User: The target is a DUF4926 domain-containing protein from Cytophagaceae.

Target sequence: MKIPLYKQVALLKDYPEEGLRAGDVVTTVEFLESPTPGVPNGYYVEAFDALGKTIAVFIVYETDIEALTHKDVLTRRTLETA

Starting nanobody, numbered sequentially along the chain: EVQLLESGGGEVQPGGSLRLSCAASGFTLSTYSMSWYRQAPGKQREWVSHIRRNGRTFYAESVKGRFTISRDNAKNTLYLQMSSLRAEDTAVYYCARYDDATLDPDAVWGQGTLVTVKP

The predicted pose of the binder on its target:
Amino acid sequence: MKIPLYKQVALLKDYPEEGLRAGDVVTTVEFLESPTPGVPNGYYVEAFDALGKTIAVFIVYETDIEALTHKDVLTRRTLETA
Amino acid sequence: EVQLLESGGGEVQPGGSLRLSCAASGFTLSTYSMSWYRQAPGKQREWVSHIRRNGRTFYAESVKGRFTISRDNAKNTLYLQMSSLRAEDTAVYYCARYDDATLDPDAVWGQGTLVTVKP
């Protein structure tokens, strides 16, 4: 398990069904160990909007997220939703 | 072979209720995690709710307290009980299967059922 649970991480790819893009920040909520060689471990993650409301809960590969650092700053991105 | 078939959509008045069903065939529903999504005309698809294999449930804030995801393993069917419906709930609703045990990236999608909440 590379990343602790309940930590904010950046997405490294787009998740269009969840309305999210690479660079968006999500929170780790559960670790999923891969049973299959060649398939990365995964995490359940929770995405929140800027006001703390849940947008989505979904699975990402460990290799498709990365921890935030002190070199990162947050920017505003407006969701394209109904 | 592997299929999801949604049903239960229709027209309702604001404040009304509907129960959507998602009948699974070709696999055992309880061994997968399941989600509901919706897509209003001209809009992007949005996540609505998720149920894990262990039965834990999650909801988008916009539906929390009004919608309930559940499943009946004996009938191999996923449900979405919708109440206090609003005009903004008008959409085609889709169920989706995800494999959180093997981490297979391929979701299986249903064809959708239309819910129309009259203005």

Expert: Every structure and binding outcome here comes from prediction, with nothing measured.

User: What does R56I/A101I/D106N do to the nanobody?

Expert: This mutant is predicted to bind more tightly and becomes the best design so far. Binder positions 56 in CDR2 and 106 in CDR3 make no lasting target contact before or after. In CDR3, A101 grazes target P35, and I101 grazes target E33 as well. These contacts don't explain the gain, and no single swap can take the credit.

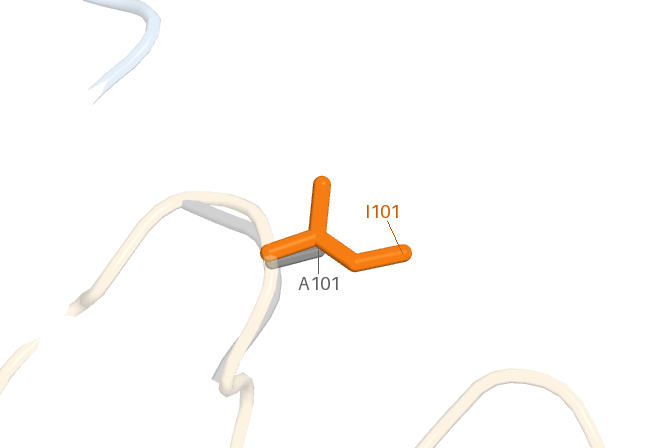
A101I, with no target residue near enough to draw; close-ups show old side chains in gray, new ones in orange and target residues in blue. Dashes in these pictures mark polar contacts in a single prediction; the text counts only contacts that most of the models share.

User: Building on that, what about I101R?

Expert: Predicted binding is weaker, so I101 stays. Arginine still brushes target P35 but no longer E33, while binder R52 gains packing against target E30. Such small shifts leave the cause unclear.

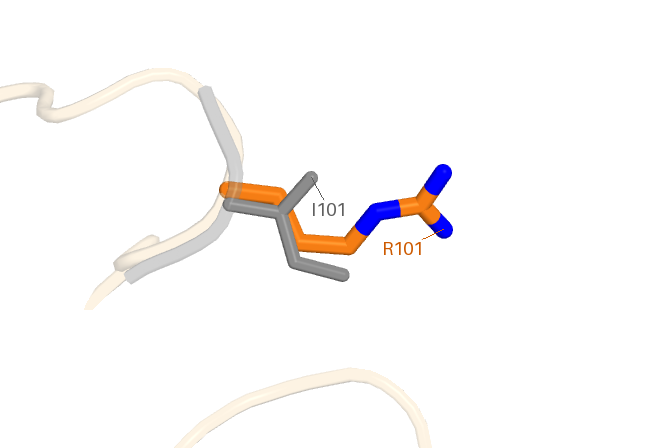
I101R, with no target residue close enough to show.

User: And R52S, in CDR2?

Expert: It is predicted to bind far more weakly than the best design so far. Binder R52 forms a salt bridge with target E30 and rests against target Y44. The mutant cannot be placed reliably on the target, but a short, neutral serine probably supplies neither interaction.

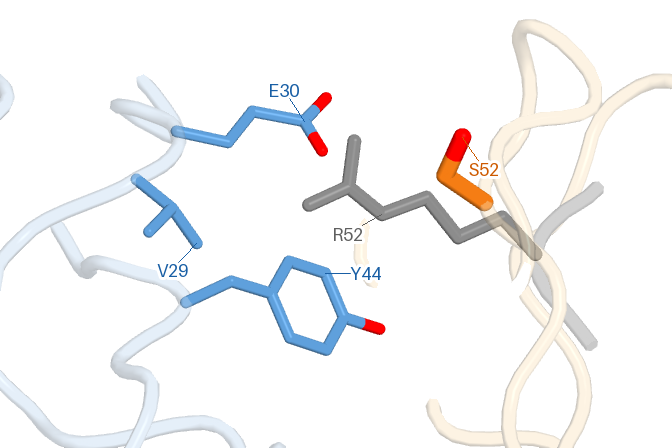
R52S beside target V29, E30 and Y44.

User: What happens with P105L, in CDR3?

Expert: The mutant is predicted to bind much more tightly, and the swap is carried forward. Proline only skims target Y61, whereas leucine sits against target I59, V60 and Y61, likely covering more of this hydrophobic strand. Elsewhere, binder Y37 gains packing with target E18, and binder D100 shifts its packing from target Y44 to I59.

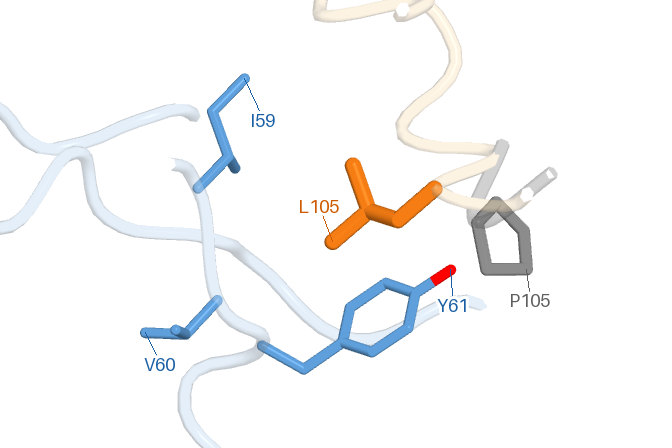
P105L with target I59, V60 and Y61.

User: How does S33E/Y98V/D100R fare?

Expert: Much weaker binding is predicted, with no dependable pose. In the best design so far, CDR1 residue S33 lightly touches target Y44 and I59, binder Y98 grazes target E18, and binder D100 hydrogen-bonds to Y44 and packs against I59. Longer charged side chains may fit poorly around Y44, though the three effects can't be separated.

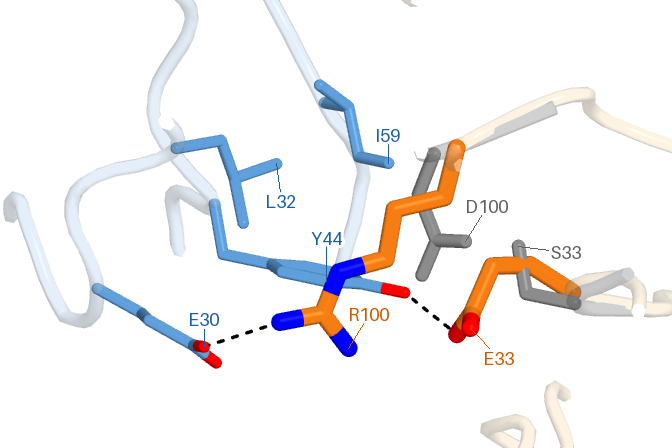
D100R and S33E with target E30, L32, Y44 and I59.

User: What about D100Y alone?

Expert: It is expected to bind far more weakly. Tyrosine leans on target L32, giving up aspartate's hydrogen bond to target Y44 and its packing with I59. A salt bridge gained between binder R45 and target E17 doesn't compensate. The ring may be too bulky to sit where aspartate does.

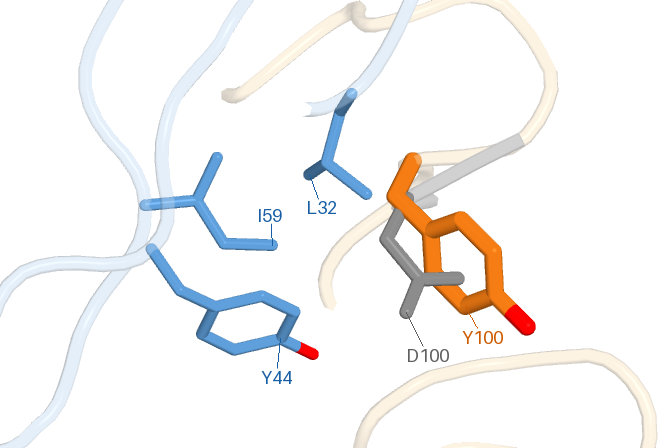
D100Y near target L32, Y44 and I59.

User: And S33A?

Expert: Predicted binding is about the same, and S33 stays. Serine brushes target Y44 and I59, alanine brushes only Y44, and binder D100 loses its packing with I59. The serine hydroxyl seems to contribute little in this design.

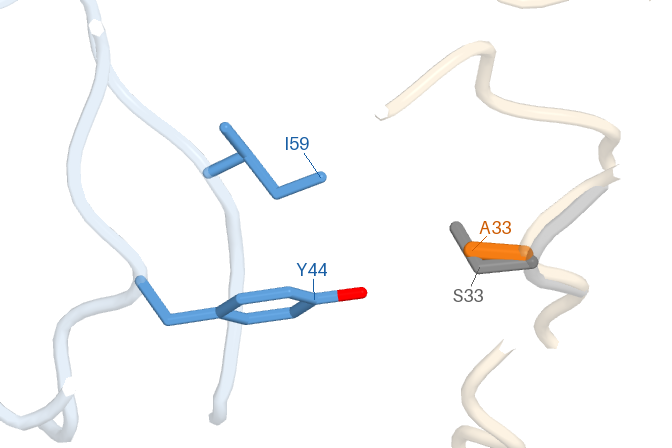
S33A next to target Y44 and I59.

User: What does D100L do?

Expert: This mutant is predicted to bind more weakly. Leucine fits against target L32, Y44 and I59, and backbone hydrogen bonds appear from binder T102 to target T36 and from binder L105 to target Y61. But its side chain cannot hydrogen-bond to Y44 as aspartate does, suggesting that this polar link is worth more than the added contacts.

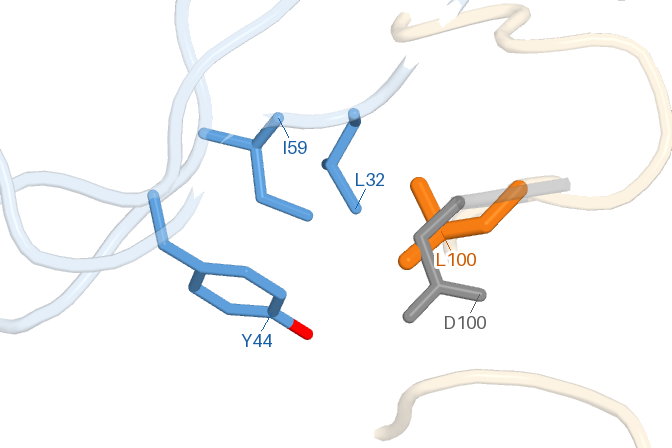
D100L with target L32, Y44 and I59.

User: How about R52S/D100M?

Expert: The pair is modelled as binding far more weakly, and its placement is uncertain. It removes the arginine that pairs with target E30 and the carboxylate that bonds to target Y44. R52S alone already causes a large predicted loss, so methionine's share is unknown.

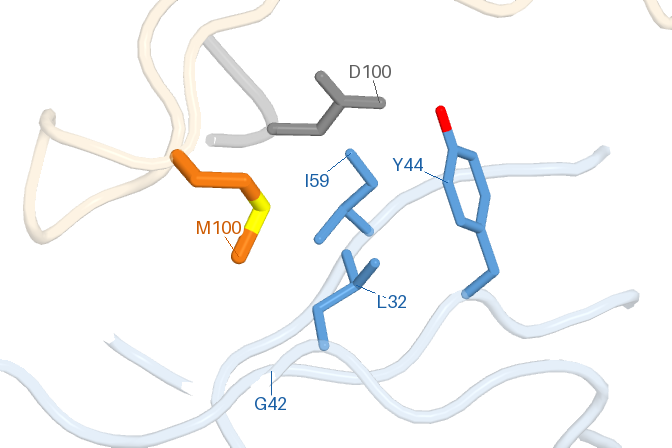
D100M, overlaid on the earlier design's pose, with target L32, G42, Y44 and I59.

User: What comes of D100W/D104F/L105W, all in CDR3?

Expert: Binding is predicted to be much weaker. Beforehand, binder D100 bonds to target Y44, D104 skims target Y61, and L105 covers target I59, V60 and Y61. No trustworthy pose shows where the replacements go. Three large aromatic side chains may crowd this surface or reshape the loop.

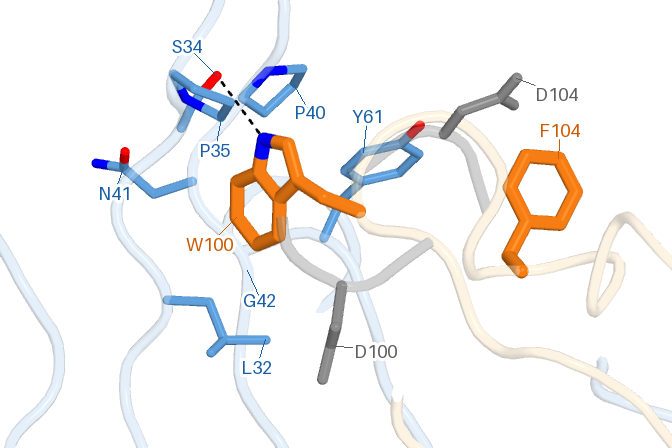
D100W and D104F with target L32, S34, P35, P40, N41, G42 and Y61.

User: And S33L/I101L/L103I?

Expert: It is predicted to bind far more weakly, without a well-defined complex. Binder S33 and I101 touch the target only lightly, but L103 nestles against target L32, S34 and N41 and makes a backbone hydrogen bond to Y61. Isoleucine branches closer to the backbone and might spoil that fit, or leucine might be too large at 33. Neither idea is tested separately.

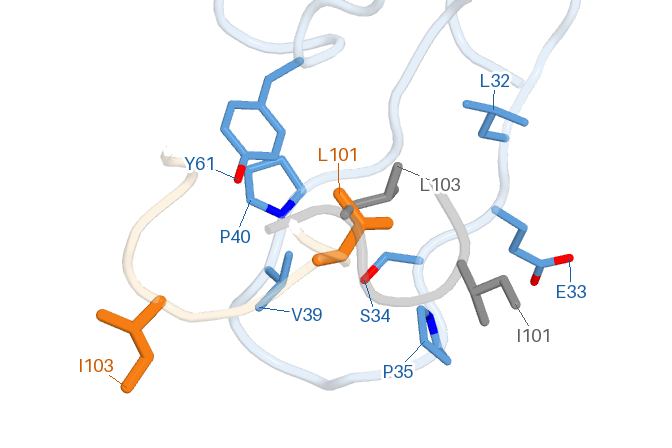
I101L and L103I, overlaid on the earlier design's pose, with target residues including L32, S34, P35 and Y61.

User: What is the result of H50Y/R52V/D104I?

Expert: The prediction is much weaker binding, with no reliable view of the new contacts. Binder H50 hydrogen-bonds to and packs against target Y44, while R52 engages both Y44 and target E30. Valine cannot form the salt bridge, and tyrosine needs more room than histidine. Binder D104 only grazes target Y61, though its swap may contribute too.

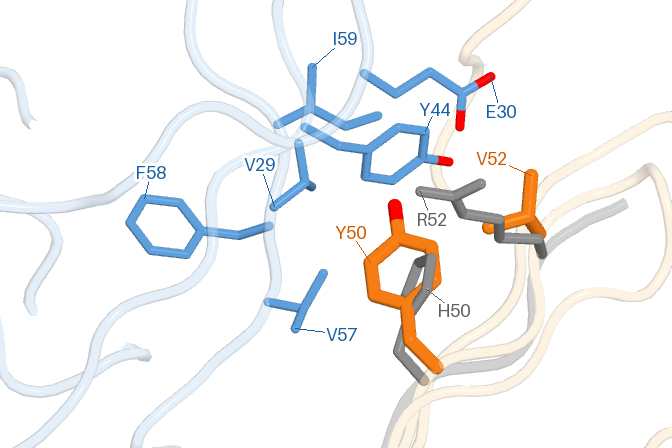
H50Y and R52V with target V29, E30, Y44, V57, F58 and I59.

User: What about H50E?

Expert: This CDR2 mutant is predicted to bind far more weakly. Glutamate keeps a hydrogen bond to target Y44 but loses histidine's packing against it. Packing also disappears between binder W47 and target T54, and between binder D100 and target I59. A hydrogen bond alone appears insufficient here, where the compact ring probably matters too.

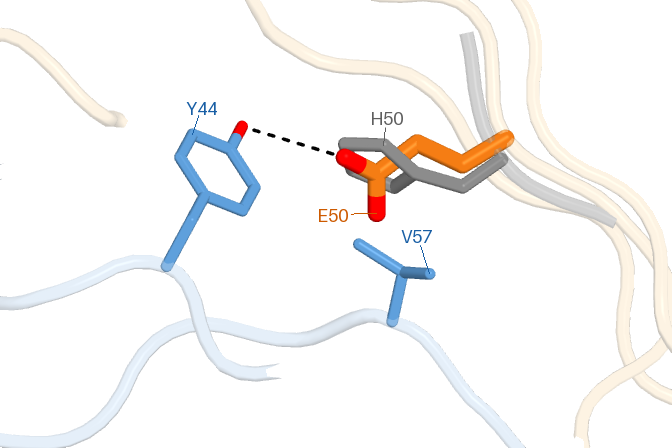
H50E beside target Y44 and V57.

User: How does S33A/N54T compare?

Expert: Expected binding is essentially unchanged, so neither swap is kept. Alanine again retains a light touch on target Y44 but not I59, and binder D100 again stops packing against I59. Position 54 in CDR2 has no consistent target contact with either side chain.

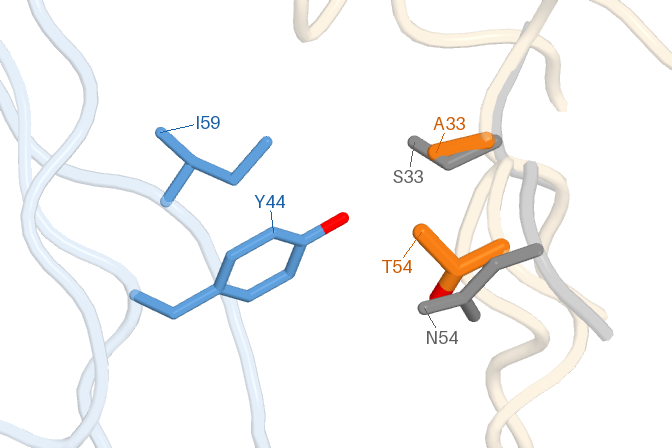
S33A and N54T with target Y44 and I59.

User: And F58W/D100E?

Expert: It is predicted to bind more tightly and becomes the best design so far. In CDR2, tryptophan keeps phenylalanine's contact with target V57 and also reaches target Y44. Glutamate at binder position 100 preserves the hydrogen bond to Y44 but gives up packing with target I59. Broader aromatic contact alongside a retained carboxylate could explain the gain, although neither swap is tested alone.

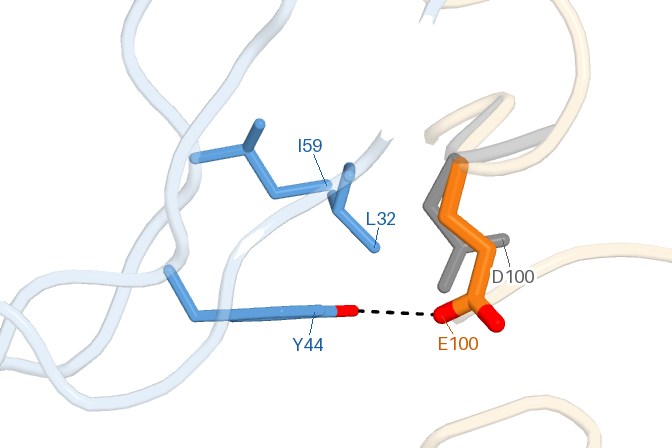
D100E with target L32, Y44 and I59.

User: From there, what does R52Q/Y98F/D104T do?

Expert: Far weaker binding is expected, and no convincing pose emerges. Binder Y98 and D104 only brush target E18 and Y61, respectively, while R52 forms the salt bridge to target E30. Glutamine lacks that positive charge, a plausible cause given R52S, but the other swaps may also matter.

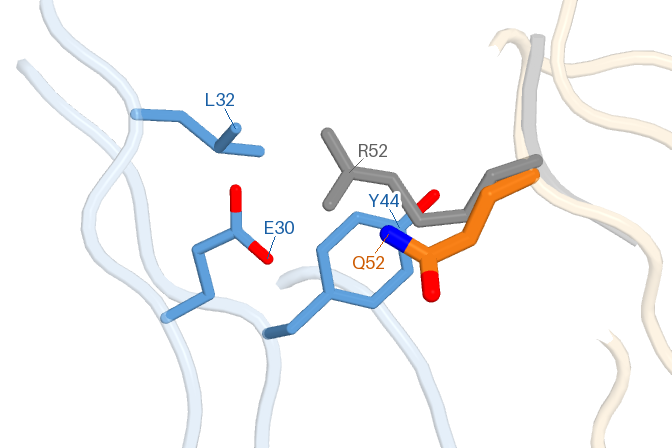
R52Q, overlaid on the earlier design's pose, with target E30, L32 and Y44.

User: Which design is best overall, and what does this target want from a binder?

Expert: The best carries R56I/F58W/D100E/A101I/P105L/D106N. It is predicted to bind much more tightly than the start, with a confidently modelled interface.

Final sequence: EVQLLESGGGEVQPGGSLRLSCAASGFTLSTYSMSWYRQAPGKQREWVSHIRRNGITWYAESVKGRFTISRDNAKNTLYLQMSSLRAEDTAVYYCARYDEITLDLNAVWGQGTLVTVKP

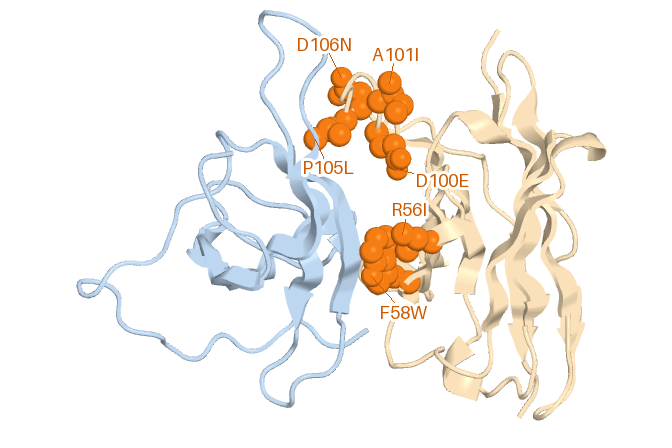
The whole final complex, with the target in pale blue, the binder in pale orange and side chains that differ from the start as orange spheres.

The predictions favor surrounding target Y44 with both packing and hydrogen bonds. On the binder, that means histidine at 50, arginine at 52 to pair also with target E30, an aromatic residue at 58, and a carboxylate at 100, with W58 and E100 the best combination tried.

They also favor leucines in CDR3: L103 against target L32, S34 and N41, and L105, the clearest single improvement, against target I59, V60 and Y61. In the unvaried framework, binder W47 covers target T54 through V57, Y37 and W109 meet the helix bearing target E17 and E18, and E61 makes a backbone hydrogen bond with target T54.

The predictions argue against removing the charge at binder position 52, trading the ring at 50 for glutamate, or replacing the acid at 100 with a hydrophobic or aromatic residue. Position 33 accepts serine or alanine. Larger residues there, like several added aromatics in CDR3, fare poorly, though that evidence comes only from combined swaps.